Researcher: The target is a GST C-terminal domain-containing protein from Gammaproteobacteria: MVDGELVVTESAAIINYLASKVADRQLKPVDGTPLRAKYDEMCFFLLCELEQPLWTAAKHKFALAEEYRVPEILTKTVAHEFHRAQTALLLLLEKRQFAVGDSFTMADIILTHTINWAQKFEFDVEEKLLKYRDRTIERPAYARAQQKIAASS

The starting nanobody, numbered sequentially, is: QVQLVESGGGLVQAGGSLRLSCAASGSTSSISNTGWYRQAPGKQRELVAVITSKGGAAYADSVEGRSTISSDNAKNTVYLQLSSLKPEDTAVYYCNALAPSPYNPYYYESYWGQGTQVTVSS

The predicted pose of the binder on its target:
């Protein structure tokens, strides 16, 4: 069974590697630009702050051996940390339609995946994020990126 | 959980048209998006077009302006209309459906059809 900390690190590396390898380089901003700095900021926030409570939940729901599980944290620490991370995310998003800048990037894929995961685990997800997710999964750019990622495995 | 069957391939003269069909069965309501791919002999499989569950579409540059991807949700079928066909379009065409894994939200399950041959003669 995969440890959530390890998978998160590998997932981020895999996603950035695939963004560099696919023909559509628009999925990751050009190095050394202000937009790239905002992209890196959002990606690190998503993986380190927003996903972390979900990995902790997965550990205590099923990934850890039962003797190491503490299910009481799911409604306490884990729920609290996810709510705090959502609040910070909403401030980072401001009023934008995309995770970063004014165009679709791999940050939108990471964010959409995290929203789906949180909803699957029955966390209380803010309506603005659910509307963002619903809009994003219908974007042709999202579907194209997912197809290219799946085909590269 | 999802089965895909392609049809509509065949031999066609350059400048002609074909409509390819991808019929889905099984757990089709879980499909997030469907892509059409092609693979010419000795070449890597390439994405040609993709459609979302609500009809948003994107195309590869090589077929932009010469293709239309569409869906008929009542029939669980996705179509790829190819026009102005060139000999370079000769390939086996495959459809692929992606659906979220019911067990792990990080993974999509990928379902492939068996392919349909398109041959464009000059």
């Amino acid at each position: 069974m995969v440890d959530g900390e390890l998978v998160v690190t590998e997932s981020a590396a895999i996603i950035n590697y695939l963004a560099s390898k696919v023909a559509d380089r628009q999925l990751k901003p050009v190095d050394g630009t202000p937009l790239r700095a905002k992209y890196d900021e959002m990606c690190f926030f998503l993986l380190c702050e927003l996903e972390q409570p979900l990995w902790t939940a997965a550990k205590h729901k099923f990934a850890l051996a039962e003797e190491y599980r503490v299910p009481e944290i799911l409604t306490k620490t884990v729920a609290h940390e996810f709510h705090r991370a959502q609040t910070a995310l909403l401030l980072l998003l401001e009023k934008r339609q995309f995770a970063v800048g004014d165009s679709f990037t791999m940050a939108d894929i990471i964010l959409t995946h995290t929203i789906n995961w949180a909803q699957k685990f029955e966390f209380d997800v803010e309506e603005k994020l659910l509307k963002y997710r619903d809009r994003t999964i219908e974007r042709p750019a999202y579907a194209r990126a997912q197809q290219k990622i799946a085909a590269s495995s | 959980q999802v089965q895909l069957v392609e049809s509509g391939g065949g031999l066609v003269q350059a400048g002609g048209s074909l409509r390819l069909s991808c019929a889905a069965s099984g757990s089709t309501s879980s499909i997030s998006n469907t892509g059409w791919y092609r693979q010419a002999p000795g070449k890597q499989r390439e994405l040609v077009a993709v459609i979302t569950s609500k009809g948003g579409a994107a195309y590869a540059d090589s077929v932009e302006g010469r293709s239309t991807i569409s869906s008929d949700n009542a029939k669980n079928t996705v179509y790829l209309q190819l026009s102005s066909l060139k000999p370079e379009d000769t390939a086996v065409y495959y459809c692929n459906a992606l659906a979220p894994s019911p067990y792990n939200p990080y993974y999509y399950e990928s379902y492939w059809g068996q392919g349909t041959q398109v041959t464009v003669s000059s």

Modeller: All structures and outcomes here are computed predictions, not measurements.

Researcher: The first trial is S32→Y + T34→Y + Y107→G. In the binder's CDR1, T34 grazes target Q147, while S32, like Y107 in CDR3, has no lasting contact. Does predicted binding improve over the start?

Modeller: Yes, it improves, making this the reference. Y32, Y34 and G107 only brush target Q146, Q147 and H113, respectively. Binder P105, Y106 and Y108 gain packing against target W55, S11 and A150, so CDR3 may settle differently, though no single mutation can take the credit.

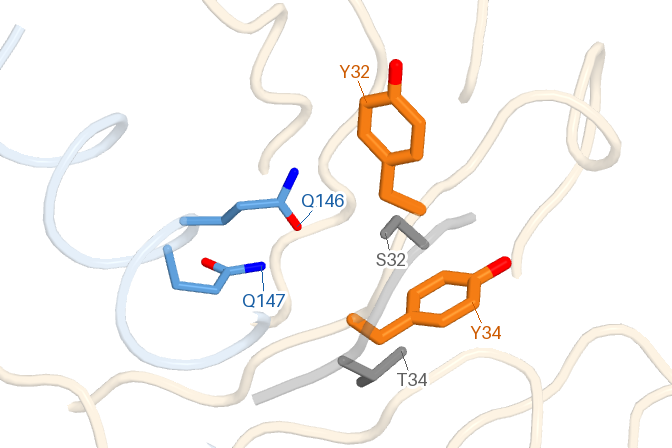
S32→Y and T34→Y near target Q146 and Q147, with old side chains gray, new ones orange and target residues blue. Each close-up shows one of several predicted models, with close polar atoms joined by dashes; the discussion ignores those that don't recur across predictions.

Researcher: Take N33→D + L98→G + Y108→F. N33 in CDR1 rests on target A143 and hydrogen-bonds to Q146 and Q147. In CDR3, L98 lies against target Q146, Q147 and A150, and Y108 hydrogen-bonds to H113 and Q146. Are these worth keeping?

Modeller: No, predicted binding declines sharply, and no reliable pose emerges. Adding a charge, deleting leucine's side chain and removing tyrosine's hydroxyl could each contribute.

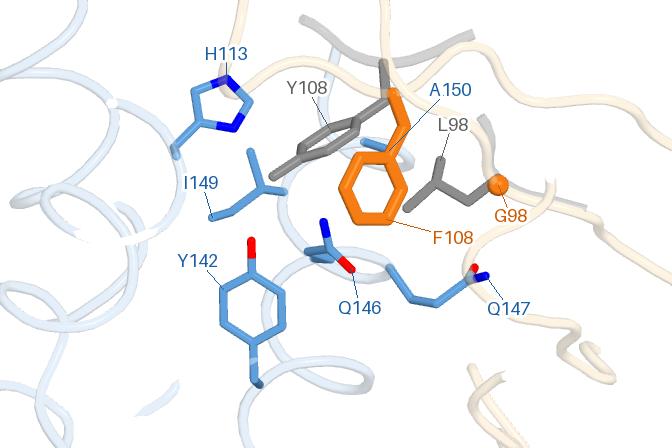
Y108→F and L98→G, overlaid on the earlier pose, near target H113, Q146, Q147 and A150.

Researcher: G35 in CDR1 grazes target Q147, which L98 also covers. Is predicted binding lower or higher after G35→K + L98→I?

Modeller: Much lower, with no dependable placement. Lysine may crowd Q147, or isoleucine's branch near the backbone may fit the helix poorly; the trial cannot separate them.

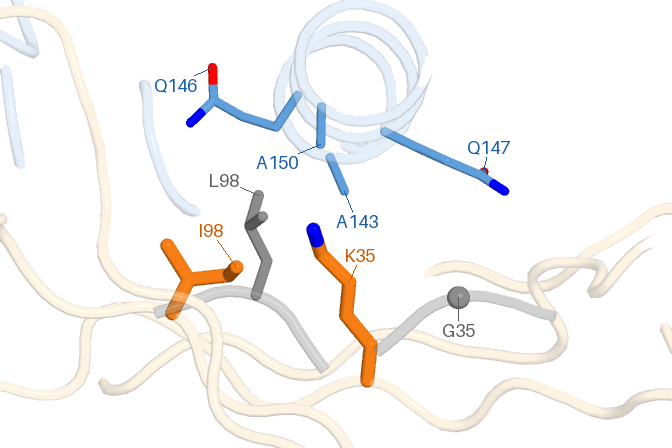
L98→I and G35→K beside target A143, Q146, Q147 and A150.

Researcher: N96 in CDR3 hydrogen-bonds to target Q147. Does N96→D improve on the reference?

Modeller: No, predicted binding falls steeply and the pose becomes uncertain. Aspartate is nearly the same shape, but its side chain cannot donate a hydrogen bond and carries a charge. A neutral amide probably suits this enclosed glutamine better.

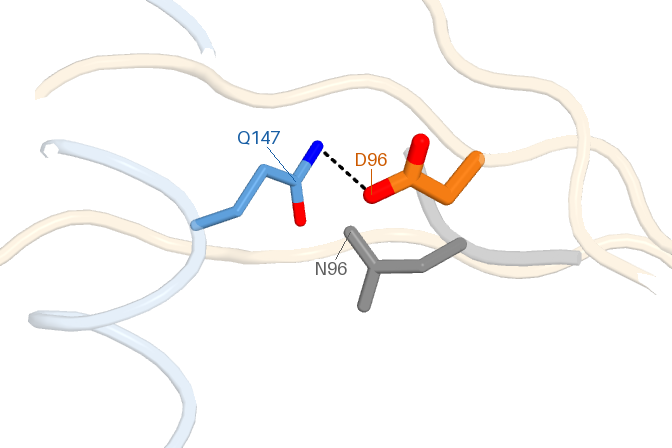
N96→D beside target Q147.

Researcher: Binder A58 in CDR2 sits against target P140. Would A58→D be worth adopting?

Modeller: Not especially; predicted binding barely changes, so the reference stays. D58 still meets P140 and forms a salt bridge with target R25, but binder L98 loses packing on Q147 and A150, and P105 on W55. These changes may cancel.

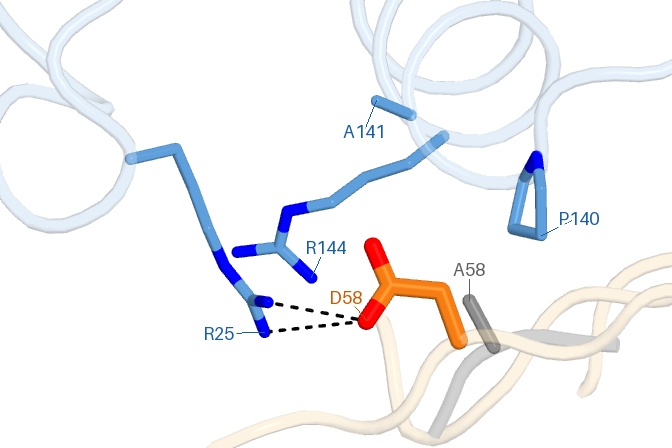
A58→D near target R25, P140 and R144.

Researcher: Consider G35→Q + A57→Y + P102→Q. G35, A57 in CDR2 and P102 in CDR3 lightly touch target Q147, P140 and K120, respectively. Is predicted binding lower or higher?

Modeller: Far lower, without a credible pose. Both trials that enlarge G35 fare badly, suggesting little room there, but the bulky tyrosine or the loss of proline's rigidity could also be responsible.

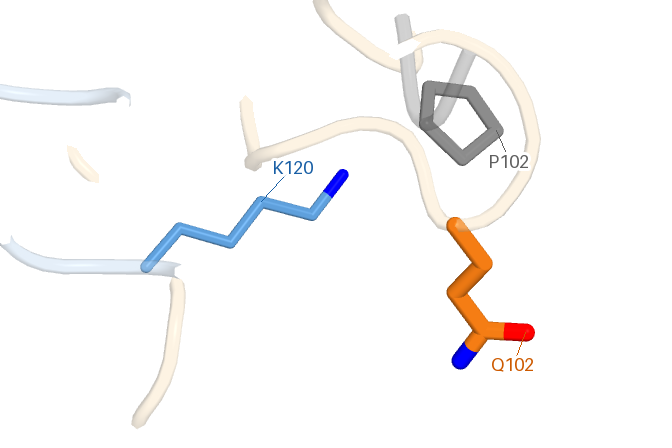
P102→Q beside target K120.

Researcher: Y34 and G107 brush target Q147 and H113, and E109 in CDR3 has no persistent partner. Does Y34→T + G107→Y + E109→D improve things?

Modeller: No, predicted binding declines. T34 still grazes Q147, Y107 and D109 find no stable contacts, and binder P105 loses target W55. Two of these mutations undo earlier ones, so Y34 or G107 may help position CDR3, though E109→D clouds that inference.

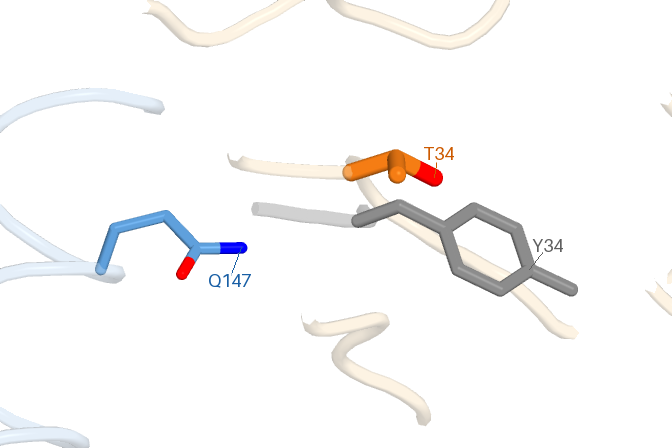
Y34→T beside target Q147.

Researcher: Y32 skims target Q146. P105 rests on target W55 and W117, its backbone hydrogen-bonding to H113. Is Y32→T + P105→W worth keeping?

Modeller: Yes, predicted binding improves, and this becomes the reference. T32 remains a glancing contact, whereas W105 nestles among target W55, A58, F62, W117, K120 and F121. Its large ring plausibly suits that mostly aromatic patch, despite binder Y106 losing target E51 and Y108 loosening from Q146. This trial alone cannot apportion the gain.

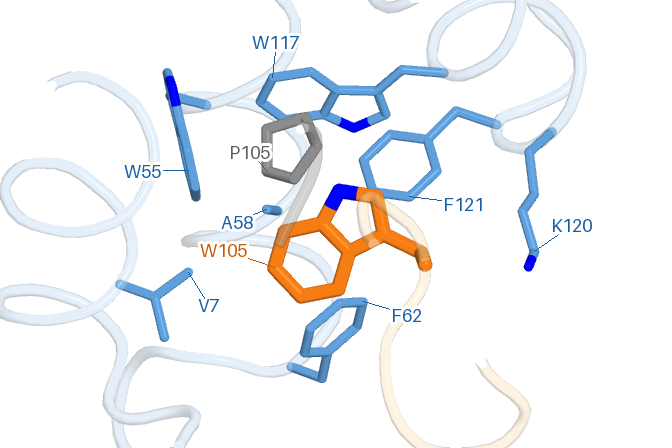
P105→W, with the old binder overlaid on the new pose, among target W55, A58, F62, W117, K120 and F121.

Researcher: N33 and L98 still hold the target's Q146 and Q147, and V50 in CDR2 lies against A143, R144 and Q147. Is predicted binding lower or higher after N33→I + V50→L + L98→Y?

Modeller: Much lower, with no trustworthy pose. Isoleucine cannot make asparagine's side-chain hydrogen bonds, and the two larger replacements may crowd the helix.

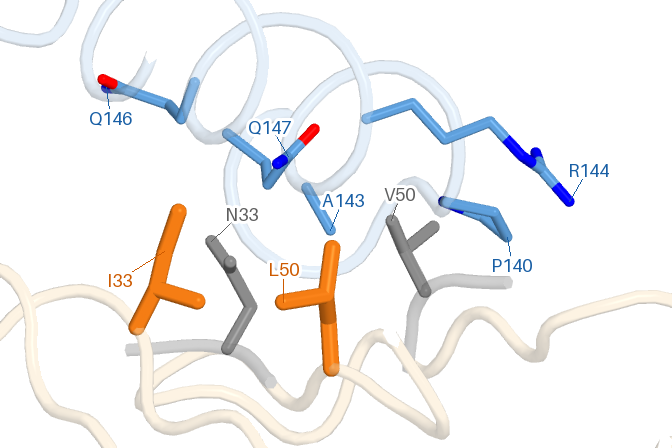
V50→L and N33→I near target A143, R144, Q146 and Q147.

Researcher: With N33 and V50 flanking target A143 and Q147 as before, does N33→S + V50→M improve on the reference?

Modeller: No, predicted binding drops heavily, and the binder has no convincing placement. Serine may be too short to reach the glutamines, or methionine too long for valine's space.

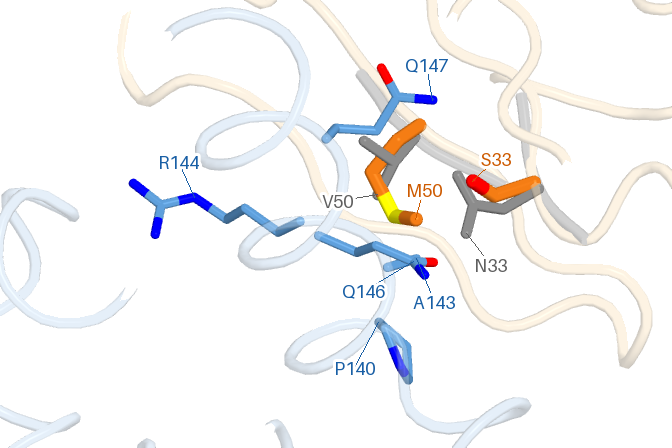
V50→M and N33→S, overlaid on the earlier pose, near target A143, R144, Q146 and Q147.

Researcher: Y34 grazes target Q147, and W105 occupies the aromatic patch. Would Y34→T + W105→G be worth adopting?

Modeller: No, predicted binding declines drastically, leaving the pose unresolved. Glycine offers the patch no side chain and may loosen the loop, although losing Y34 could contribute.

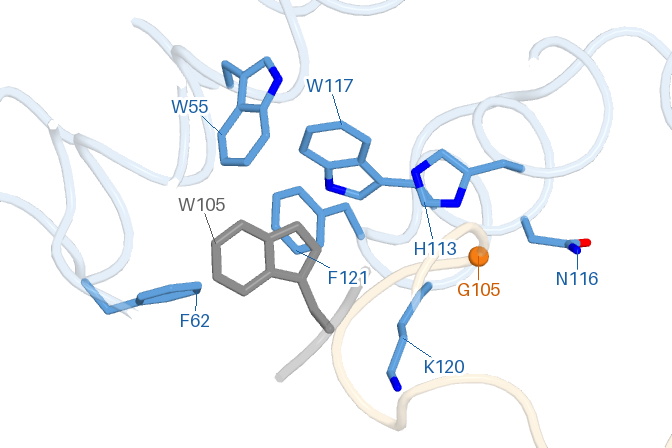
W105→G, overlaid on the earlier pose, near target W55, F62, W117 and F121.

Researcher: Starting again from W105 in that patch, is predicted binding lower or higher after W105→P alone?

Modeller: Lower. Proline retains only target W117, and binder Y108 regaining Q146 does not compensate. This isolates a benefit of tryptophan, probably its broader hydrophobic surface.

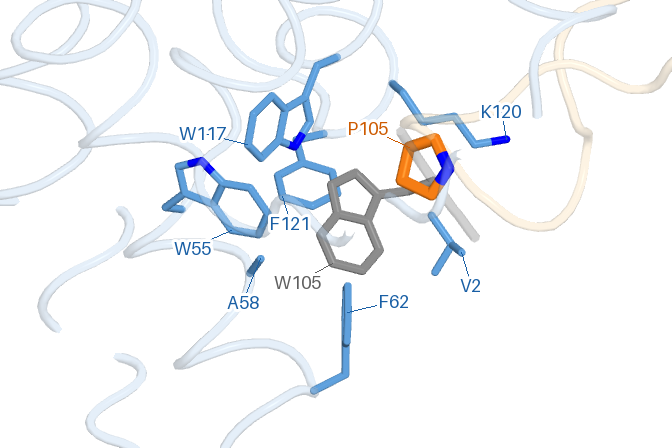
W105→P among target W55, A58, F62, W117, K120 and F121.

Researcher: In the reference, Y108 only brushes target N116 and Q146. Does Y108→T improve predicted binding?

Modeller: Yes, it does, giving a new reference. T108 merely skims Q146, but binder P102 now presses against target K120. Removing an underused ring may let CDR3 settle, though the contacts explain little.

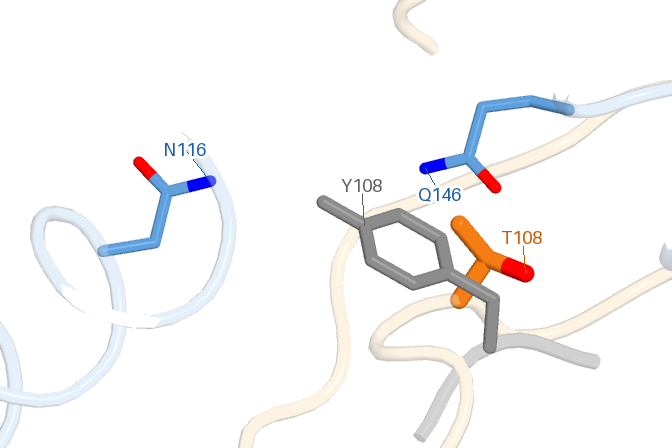
Y108→T near target N116 and Q146.

Researcher: T32 now grazes target I137. Is T32→Y worth keeping?

Modeller: No, predicted binding declines. Y32 brushes target Q146. Binder N33, A58 and W105 gain contacts with Q146, P140 and W55, but framework Y37 and L47 lose packing on Q147, and T52 loses its hydrogen bond to E138's backbone. The ring may shift the binder, although this mixed exchange gives no clear cause.

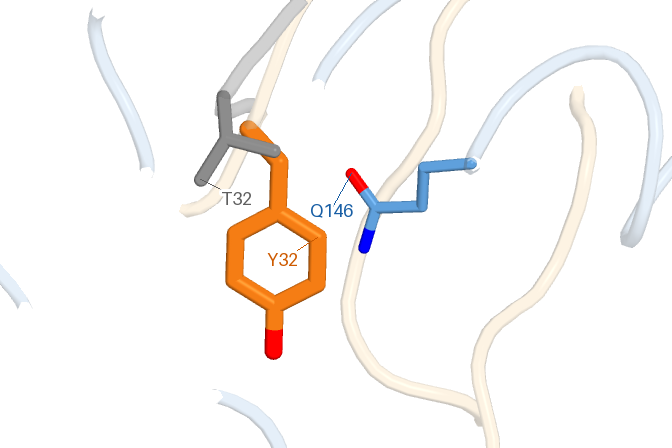
T32→Y beside target Q146.

Researcher: Binder A58 now only skims target P140. Is predicted binding lower or higher after A58→D on this reference?

Modeller: Neither; essentially the same, so alanine stays. D58 brushes target P140 and R144 without the earlier salt bridge, suggesting a tolerant position at the rim.

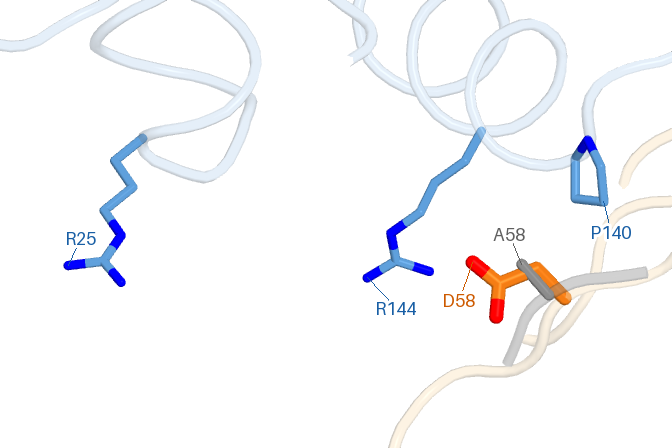
A58→D near target R25, P140 and R144.

Researcher: Which design is best overall?

Modeller: The one carrying S32→T + T34→Y + P105→W + Y107→G + Y108→T. Its predicted binding is far better than the start's, with moderate confidence in the interface. Its sequence is: QVQLVESGGGLVQAGGSLRLSCAASGSTSSITNYGWYRQAPGKQRELVAVITSKGGAAYADSVEGRSTISSDNAKNTVYLQLSSLKPEDTAVYYCNALAPSPYNWYGTESYWGQGTQVTVSS

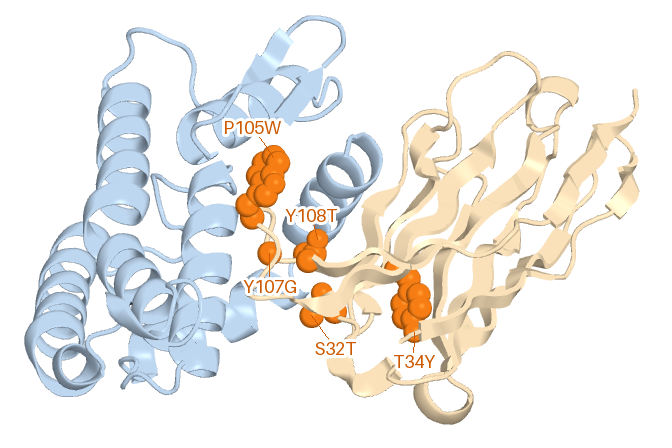
The final complex, with the target pale blue, the binder pale orange and side chains that differ from the start as orange spheres.

Researcher: What does this target want from a binder?

Modeller: The predictions favor a close fit around the target helix bearing Q147. Binder N33, Y37 and N96 supply neutral hydrogen-bonding groups to that glutamine, while L47, V50 and L98 provide aliphatic packing along the helix. In CDR2, T52 and S53, along with K54's backbone, hydrogen-bond to target E138.

They also favor tryptophan at binder 105, though its location is uncertain: in the final model it meets target I14 instead of the aromatic patch, with Y106 against I14, L18 and I149. Threonine is preferred to tyrosine at binder 32 and 108, and aspartate at 58 adds nothing.

The predictions argue against aspartate at binder 96 and against shrinking 105. Enlarging G35 or replacing N33, V50 or L98 also looks risky, although those mutations appear only in combinations.